Substitutions in a nanobody modelled on the Ala-rich helix of bile-acid 7-alpha dehydratase

The surface covered by the binder is built around one helix of the target, running from Glu64 to Leu74, whose exposed face alternates small alanines with the positively charged Arg71. Beside it lie strands carrying Leu115, Trp117, Val119 and His124, and loops that contribute Trp51, Pro58, Arg77 and Asp120. The target is bile-acid 7-alpha dehydratase from Actinomycetes, and the binder is a nanobody of 122 residues. All structures and outcomes here are computed, and nothing has been measured in the laboratory. Residues are numbered sequentially along each chain as shown.

Target sequence: MSAPDPVAAPTAAKDLEAIRAVFARRLYVMDTKQWDAYGPCHTEDVVSESWAAGGGAPEVRGREALTAAIRATLDGRVTVTSVHHGHTPLLELTGPDPVTGDPAATGIWAMEDRLWWSVDGREHWLHGWGHYHERYRRVDGRWLIAYRRLERIRVDTGHTDA

Starting binder sequence: QVQLQESGGGLVQAGGSLRLSCAVSGSSSTSSVEGWYRQAPGKQREFVASIFDDGSTLYRDSVKGRFTISRDNAKNTVYLQMNSLKPEDTAVYYCNAIDKSSYRFFPDESYWGQGTQVTVSS

Modelled complex:
């Protein structure tokens, strides 16, 4: 990346901090099941690919559809206790989005998750590792998630007898 | 195995109403009806409405205030009441369920019904 405009450098740092914040907020509200706050972490036209814990899921489009899909998985008929962590991001401000003109960015986050749920007295668990591949846009002064893909490296699963 | 059957579609004039039903058979303690989706010719399937176990609901913005999703647990049935219908609501409507008995949460293990056609004429 070429040297930024001297006036732009403090703005770039603020942008990166805001991107870290929306990433963190999504994980927090998801794990604490604050569904009214989950959708607003995303652009209205968000696209999520491979969103399921095991990867390979078909894409979901739109913040309402995404919220419904995630909530049904984690907080539907069977409530799932989830812990999602993201680490060591590779973040880059990439200039205006070619379609919308909004300021845009990308991120690759190492991630780890643990899920637990109970079915008919049997405890199930999942422990996964991978990367989130994300794109962000600044819309009305706020950095929001516009795209996310979960790429799995490893997923371990199991259960205990009741 | 979970099986879903949609019904209640038909032809209706703009401003009219329809009530769709999604009957579930072969359900298990891990299966849940997620809600309703729709697909018009040449378009991608899109989210319409969901209902969750605590009774809360979520709607696509374009149908809020016109559509109401509800559930009758005794009949194992989910409904979509569609009022003030518009020509742009024309689509095949599908209900959808997820079975969490698999240890891998994949949408490919989602269950879809055959769909019911809704046609709204102007």
């Amino acid at each position: 990346m070429s040297a930024p405009d001297p006036v732009a450098a403090p703005t770039a740092a603020k942008d990166l901090e805001a991107i870290r914040a929306v990433f963190a907020r999504r994980l927090y509200v998801m794990d604490t099941k604050q569904w009214d706050a989950y959708g607003p972490c995303h652009t209205e036209d968000v696209v999520s690919e491979s969103w399921a814990a095991g990867g390979g899921a078909p894409e979901v489009r739109g913040r309402e559809a995404l919220t419904a899909a995630i909530r049904a998985t984690l907080d539907g008929r069977v409530t799932v206790t989830s812990v999602h962590h993201g680490h060591t991001p590779l973040l880059e401000l990439t200039g205006p989005d070619p379609v919308t003109g909004d300021p845009a960015a990308t991120g690759i986050w190492a991630m780890e998750d643990r899920l637990w749920w109970s079915v008919d007295g049997r405890e199930h668990w999942l422990h996964g590792w991978g990367h989130y591949h994300e794109r962000y846009r600044r819309v009305d002064g706020r950095w929001l998630i516009a795209y996310r893909r979960l790429e799995r490296i490893r997923v371990d699963t199991g259960h205990t007898d009741a | 195995q979970v099986q879903l059957q949609e019904s209640g579609g038909g032809l209706v004039q703009a401003g009219g109403s329809l009530r769709l039903s999604c009957a579930v058979s072969g359900s298990s303690s891990t299966s849940s009806v997620e809600g309703w989706y729709r697909q018009a010719p040449g378009k991608q399937r899109e989210f319409v409405a969901s209902i969750f176990d605590d009774g809360s609901t979520l709607y696509r913005d374009s149908v809020k205030g016109r559509f109401t999703i509800s559930r009758d647990n005794a009949k194992n049935t989910v409904y979509l009441q569609m009022n003030s219908l518009k020509p742009e609501d024309t689509a095949v409507y599908y209900c959808n369920a997820i079975d969490k008995s698999s240890y891998r949460f994949f949408p490919d293990e989602s269950y879809w019904g055959q769909g019911t056609q809704v046609t709204v004429s102007s």

In the starting model, CDR2 of the binder lies along the helix, CDR1 reaches Arg77 and Asp120, and CDR3 spreads over the strands and the loop near Trp51. Each trial below alters the parent sequence, meaning the best design so far, and its substitutions are carried forward only if the variant ranks higher.

Trial 1 is the substitution of serine 56 to methionine in CDR2. Ser56 hydrogen-bonds to target Arg71. The variant is predicted to bind worse, and the parent sequence stands. The model does not place Met56 with confidence. A likely reason is that methionine, being nonpolar, cannot replace the hydrogen bond to the arginine.

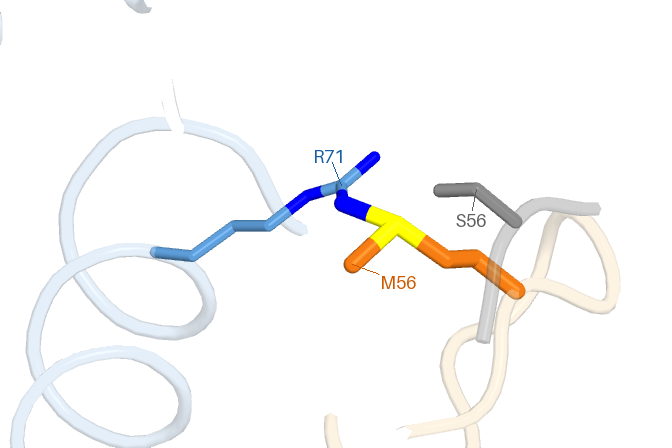
Serine 56 to methionine near target Arg71, with the old side chain in gray, the new one in orange and the target's residues in blue. Throughout, dashed lines are the polar contacts of just the one model drawn; only those that persist from model to model count as bonds in the text.

Trial 2 combines glutamic acid 34 to proline in CDR1 with phenylalanine 52 to proline in CDR2. Glu34 packs against target Ala72, while Phe52 lies over Ala68, Arg71 and Ala72. Predicted binding is reduced, so neither substitution is kept. Neither proline has a reliable modelled position. Loss of the broad aromatic surface of Phe52 may contribute, but the two changes cannot be separated.

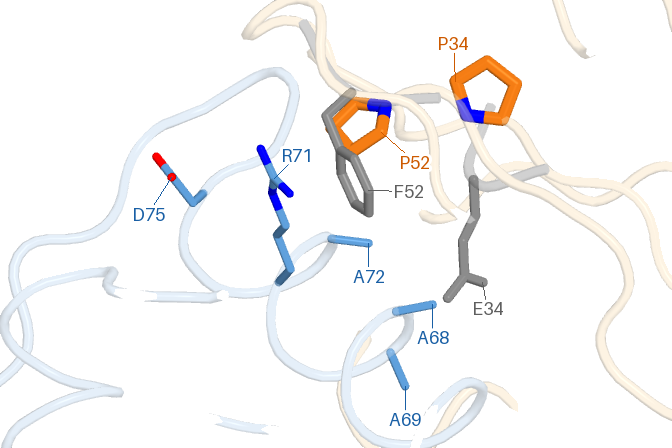
Glutamic acid 34 and phenylalanine 52 to proline, the variant laid onto the parent pose, with target Ala68, Ala69, Arg71, Ala72 and Asp75.

Trial 3 returns to position 34 alone, with glutamic acid 34 to tryptophan. The old side chain again packs on Ala72 of the target. This variant ranks lower than the parent sequence, which is retained. The placement of Trp34 is uncertain; its bulk may be hard to accommodate beside the helix.

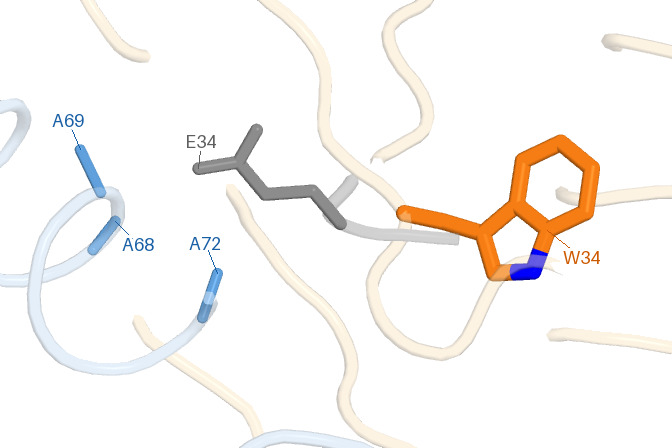
Glutamic acid 34 to tryptophan beside target Ala68, Ala69 and Ala72.

Trial 4 pairs two CDR3 substitutions, tyrosine 103 to valine and aspartic acid 108 to glutamic acid. Tyr103 packs on target Thr157, and Asp108 has no lasting contact. Predicted binding is essentially unchanged, and the parent sequence stays in place. Val103 makes only slight contact with Thr157 and His159, and Glu108 only grazes Trp51. The second substitution preserves the negative charge, which may be why it matters little, though the pair hides any opposing effects.

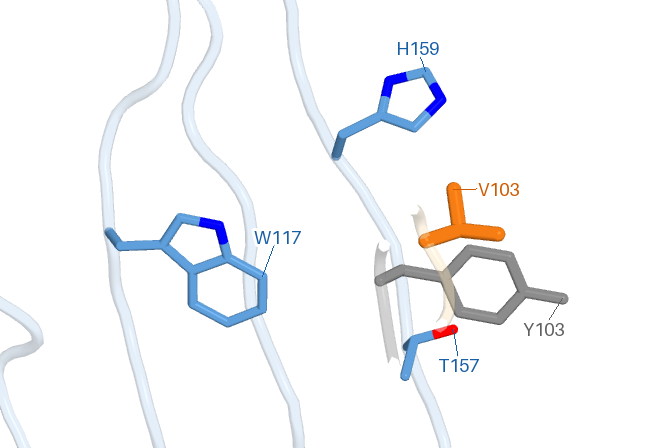
Tyrosine 103 to valine near target Trp117, Thr157 and His159.

Trial 5 also changes CDR3 twice: phenylalanine 106 to leucine and serine 110 to phenylalanine. Phe106 packs on target Gly54, and Ser110 touches nothing steadily. The double variant is predicted to bind better, and both substitutions enter the parent sequence. Leu106 has no stable contact, whereas Phe110 packs on Pro58. Elsewhere, Glu34 gains a hydrogen bond to the backbone of Ala69, and Asp53 forms a salt bridge with Arg77. The added nonpolar contact of Phe110 is a plausible contributor, but the pair is not resolved into its parts.

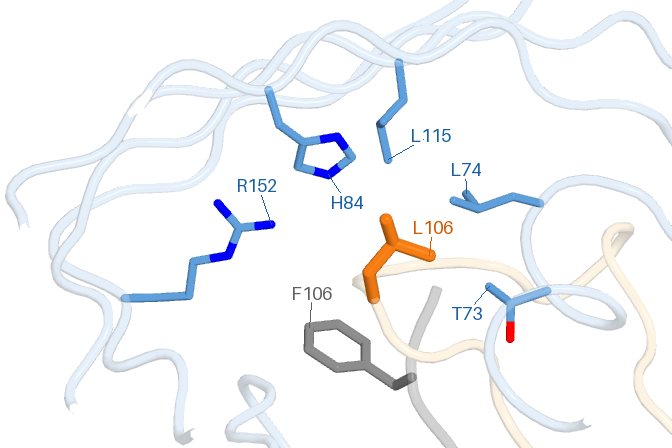
Phenylalanine 106 to leucine, the old binder laid onto the new pose, with target Thr73, Leu74, His84, Leu115 and Arg152.

Trial 6 is aspartic acid 54 to lysine in CDR2. Asp54 holds target Arg71 in a salt bridge. The substitution is expected to reduce affinity, and the parent sequence is unchanged. Lys54 has no confidently modelled position. The probable reason is charge: a favorable pairing with arginine is exchanged for two like positive charges.

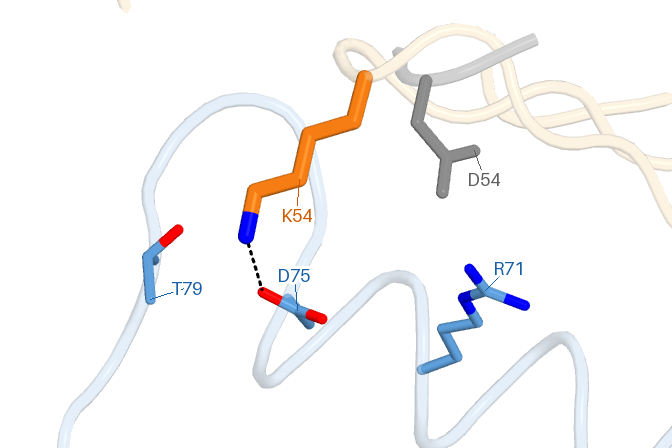
Aspartic acid 54 to lysine near target Arg71, Asp75 and Thr79.

Trial 7 is threonine 30 to glycine in CDR1. Thr30 packs on target Val78 and Val119. The variant is predicted to bind far more tightly, and Gly30 is carried forward. The glycine itself makes only passing contact with the two valines. Around it, Ser29 hydrogen-bonds to Asp120, and Asp53 packs on Gly76 and hydrogen-bonds to the backbone of Arg77, but the salt bridge from Asp53 to Arg77 and the hydrogen bond from Glu34 to Ala69 disappear. These mixed changes do not explain so large a gain.

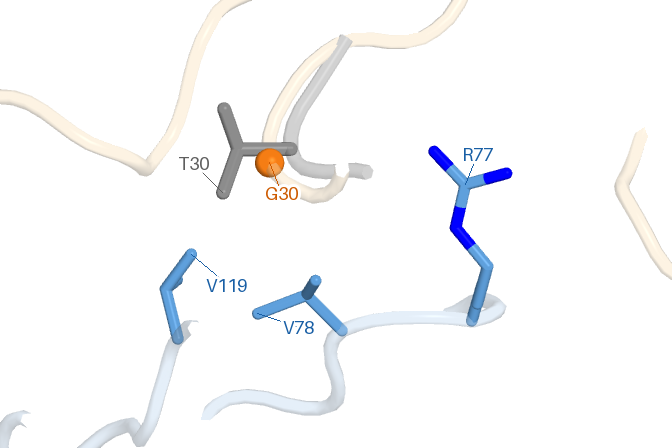
Threonine 30 to glycine near target Arg77, Val78 and Val119.

Trial 8 is serine 29 to valine, next to the new glycine. Ser29 hydrogen-bonds to target Asp120, and its backbone hydrogen-bonds to Arg77. Predicted binding is greatly reduced, and Ser29 is retained. Val29 packs on Arg77 but makes neither hydrogen bond. The nonpolar side chain probably cannot satisfy the charged Asp120, and new contacts from Pro107 to Thr73 and Leu115 do not compensate.

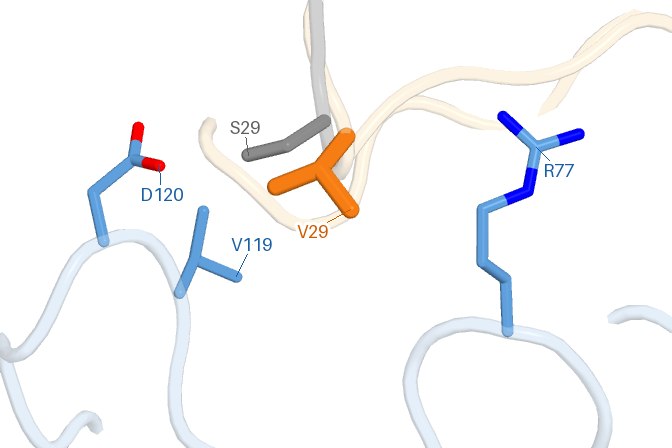
Serine 29 to valine near target Arg77, Val119 and Asp120.

Trial 9 is aspartic acid 108 to valine in CDR3. Asp108 lies loosely against the target's loop from Ser50 to Ala53 and near Gly56 and Ala57. The variant ranks higher, and Val108 joins the parent sequence. It makes light contact with Pro58, Ala69, Ile70 and Thr73, while Leu106 now packs on Leu115 and Leu126. Replacing a charge with a nonpolar side chain likely suits this mostly nonpolar patch.

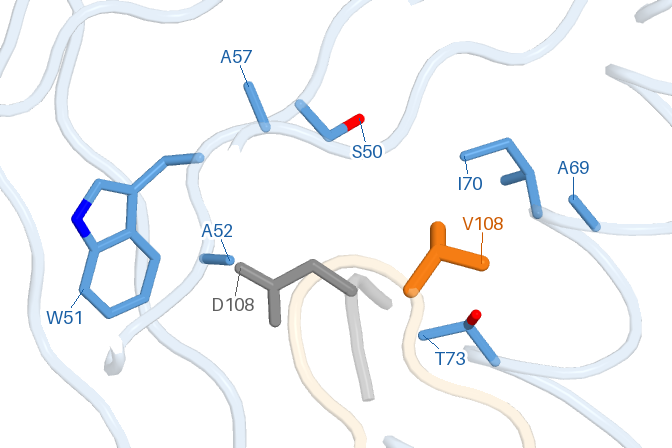
Aspartic acid 108 to valine near target Ser50, Trp51, Ala52, Ala57, Ala69, Ile70 and Thr73.

Trial 10 joins aspartic acid 54 to lysine with lysine 100 to valine in CDR3. Asp54 forms its salt bridge with target Arg71; the Lys100 side chain hydrogen-bonds to the backbone of Ala72, Thr73, Asp75 and Val78. The pair is predicted to bind more weakly, and neither change is kept. The binder shifts in the model. Lys54 only skims Thr79, and Val100 packs on Ala72 and Thr73. Valine's side chain cannot hydrogen-bond, which may add to the cost of the charge reversal at 54.

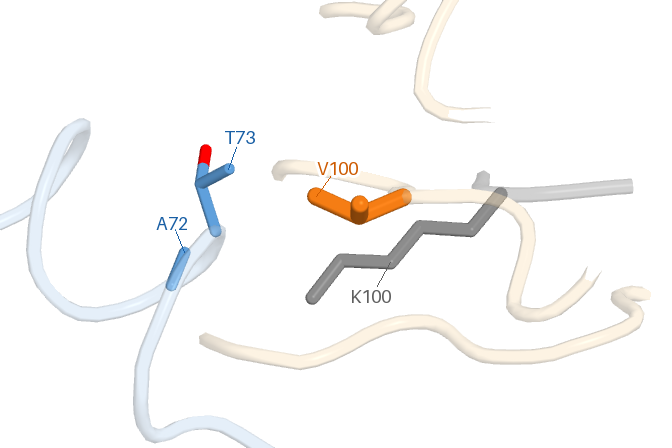
Lysine 100 to valine, the old binder laid onto the new pose, with target Ala72 and Thr73.

Trial 11 is serine 102 to aspartic acid in CDR3. Ser102 lightly touches target Trp117 and His124. Predicted binding is reduced, and the serine stays. Asp102 keeps only a faint contact with His124, and Asp53 gains a hydrogen bond to the backbone of Arg77. The contacts offer no clear reason for the loss.

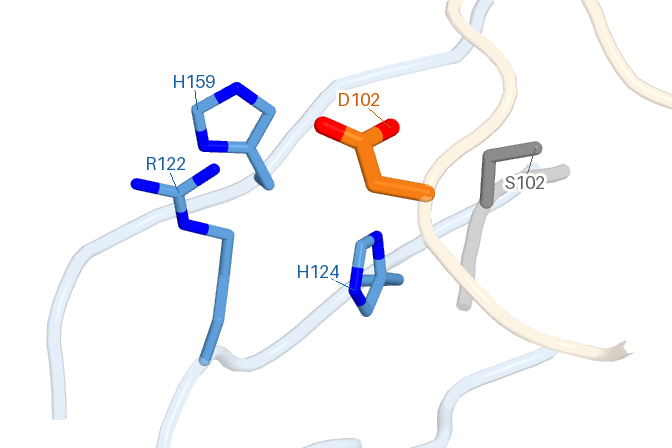
Serine 102 to aspartic acid near target Arg122, His124 and His159.

Trial 12 is phenylalanine 105 to proline in CDR3. Phe105 packs on target Thr73, Val80 and Trp117. The variant is predicted to bind much worse, and the parent sequence is kept. Pro105 has no steady contact, and the whole pose moves; Phe110 then packs on Trp51, but the backbone hydrogen bond from Ser31 to Arg77 is lost. The missing aromatic surface against Trp117 and its neighbors is the likely cause.

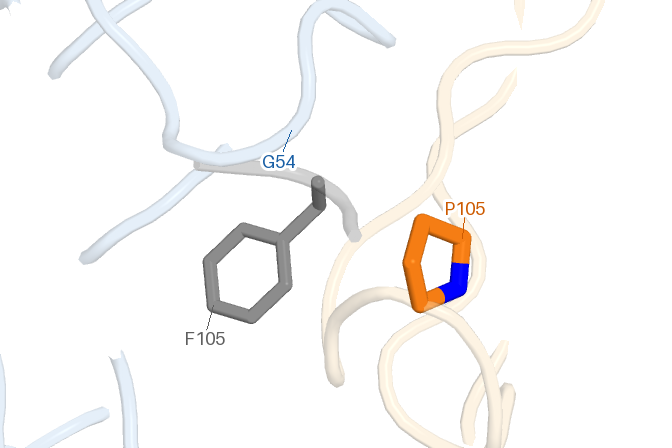
Phenylalanine 105 to proline, the old binder laid onto the new pose, with target Gly54.

Trial 13 combines leucine 58 to glutamine in CDR2 with lysine 100 to isoleucine. Leu58 packs on target Thr67 and Ala68, and Lys100 makes the hydrogen bonds described in trial 10. Affinity is expected to fall sharply, so both old residues remain. Neither new side chain is placed reliably. Each substitution exchanges polar for nonpolar character in the unfavorable direction, but their shares are unknown.

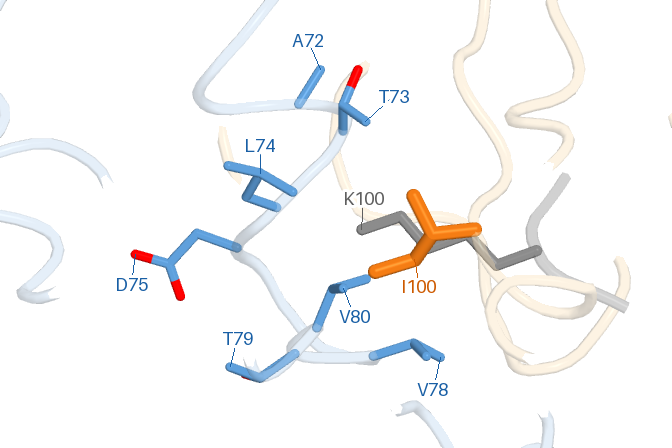
Lysine 100 to isoleucine, the variant laid onto the parent pose, with target Ala72, Thr73, Leu74, Asp75, Val78, Thr79 and Val80.

Trial 14 pairs glutamic acid 34 to isoleucine with aspartic acid 54 to lysine. Glu34 packs on target Ala72, and Asp54 is bridged to Arg71. The double variant ranks far lower, and the parent sequence stands. Both new residues lack steady contacts, the pose shifts, and the hydrogen bond from Ser29 to Asp120 is lost. Repulsion between Lys54 and Arg71 is a reasonable part of the explanation; the role of Ile34 is unclear.

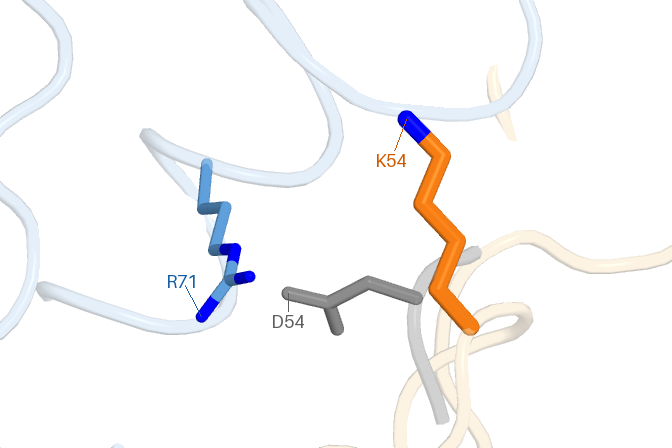
Aspartic acid 54 to lysine, in the variant also carrying isoleucine 34, near target Arg71.

Trial 15 brings together serine 56 to glutamic acid and phenylalanine 110 to tyrosine. Ser56 hydrogen-bonds to target Arg71, and Phe110 packs on Ala69 and Ala72. Together they are predicted to bind more weakly, and neither is adopted. Glu56 does form a salt bridge with Arg71, but Tyr110 packs on Trp51 and Ala57 instead, and Phe105 loses Thr73, Val80 and Trp117. That lost aromatic packing may outweigh the new salt bridge.

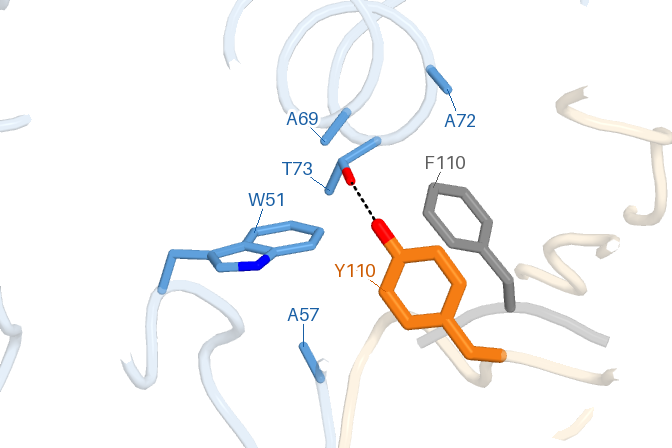
Phenylalanine 110 to tyrosine near target Trp51, Ala57, Ala69, Ala72 and Thr73.

Trial 16 is serine 102 to phenylalanine. The serine again brushes target Trp117 and His124. Predicted binding is strongly reduced, and Ser102 is retained. Phe102 finds no steady contact, and Phe105 loses its packing on Thr73, Val80 and Trp117, while Pro107 gains Leu115 and Trp117. The larger side chain may crowd this part of CDR3.

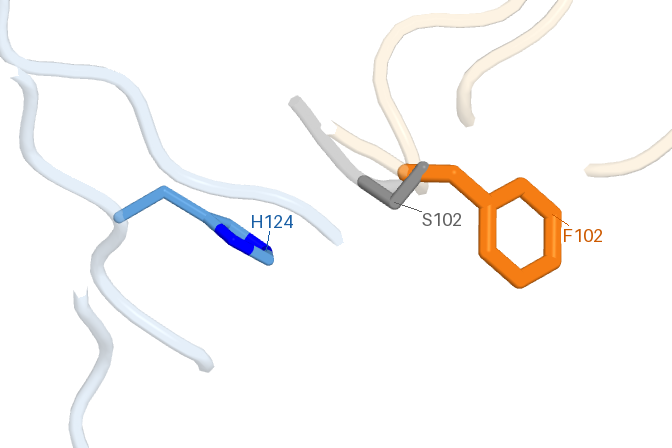
Serine 102 to phenylalanine near target His124.

Trial 17 combines aspartic acid 54 to lysine with proline 107 to aspartic acid. Asp54 pairs with target Arg71; Pro107 packs on Ser50, Trp51 and Ala52, and its backbone hydrogen-bonds to Thr73. The variant is predicted to bind worse, leaving the parent sequence in place. The pose shifts, Lys54 only grazes Gly76 and Thr79, and Asp107 lies loosely by Ala52, Gly54 and Gly55. Loss of the charge pairing at 54 probably contributes; the part played by Asp107 cannot be isolated.

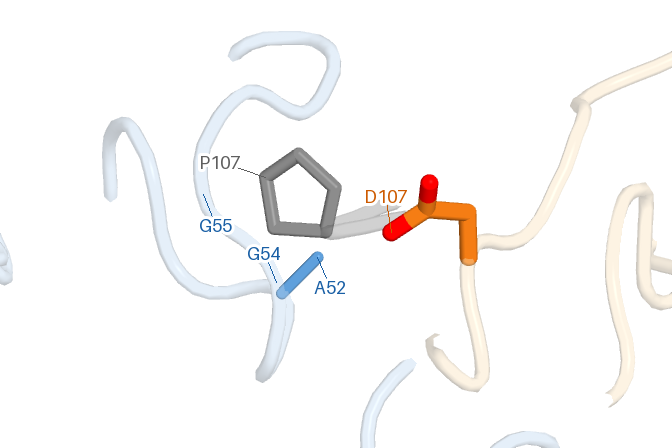
Proline 107 to aspartic acid, the old binder laid onto the new pose, with target Ala52, Gly54 and Gly55.

Trial 18 tests aspartic acid 54 to lysine alone in the current parent sequence. The aspartate's salt bridge with target Arg71 is again what is at stake. The variant is expected to have far lower affinity, and Asp54 remains. Lys54 has no steady contact, and few other contacts change, consistent with like charges being unfavorable here.

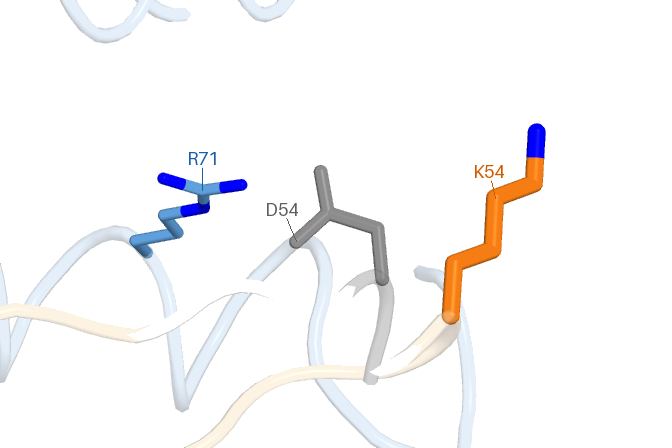
Aspartic acid 54 to lysine near target Arg71.

The overall best is therefore the parent sequence established in trial 9, carrying Gly30, Leu106, Val108 and Phe110. It is predicted to bind far more tightly than the starting design.

Best binder sequence: QVQLQESGGGLVQAGGSLRLSCAVSGSSSGSSVEGWYRQAPGKQREFVASIFDDGSTLYRDSVKGRFTISRDNAKNTVYLQMNSLKPEDTAVYYCNAIDKSSYRFLPVEFYWGQGTQVTVSS

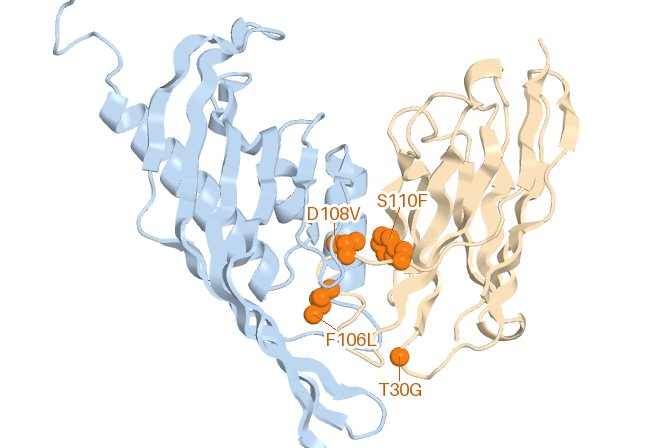
The whole final complex, with the target in pale blue, the binder in pale orange and the side chains that differ from the start as orange spheres.

Taken together, the predictions favor a binder that meets the target's charges with matching partners and its nonpolar patches with nonpolar side chains. Position 54 needs a negative charge facing Arg71, and lysine there is to be avoided. Position 29 needs a small polar residue for Asp120, and valine is unsuitable. Position 105 calls for an aromatic side chain against Thr73, Val80 and Trp117, not proline. Position 102 favors serine over aspartic acid or phenylalanine, and position 30 favors glycine over threonine, though the contacts explain neither preference well. A nonpolar valine is preferred to aspartic acid at 108. Leucine at 106 and phenylalanine at 110 are supported only as a pair. At 56, serine is favored over methionine, while glutamic acid remains unresolved; at 34, glutamic acid is favored over tryptophan. Keeping Lys100, Phe52, Leu58 and Pro107 is prudent, but their replacements were tried only in combination, so that advice is tentative.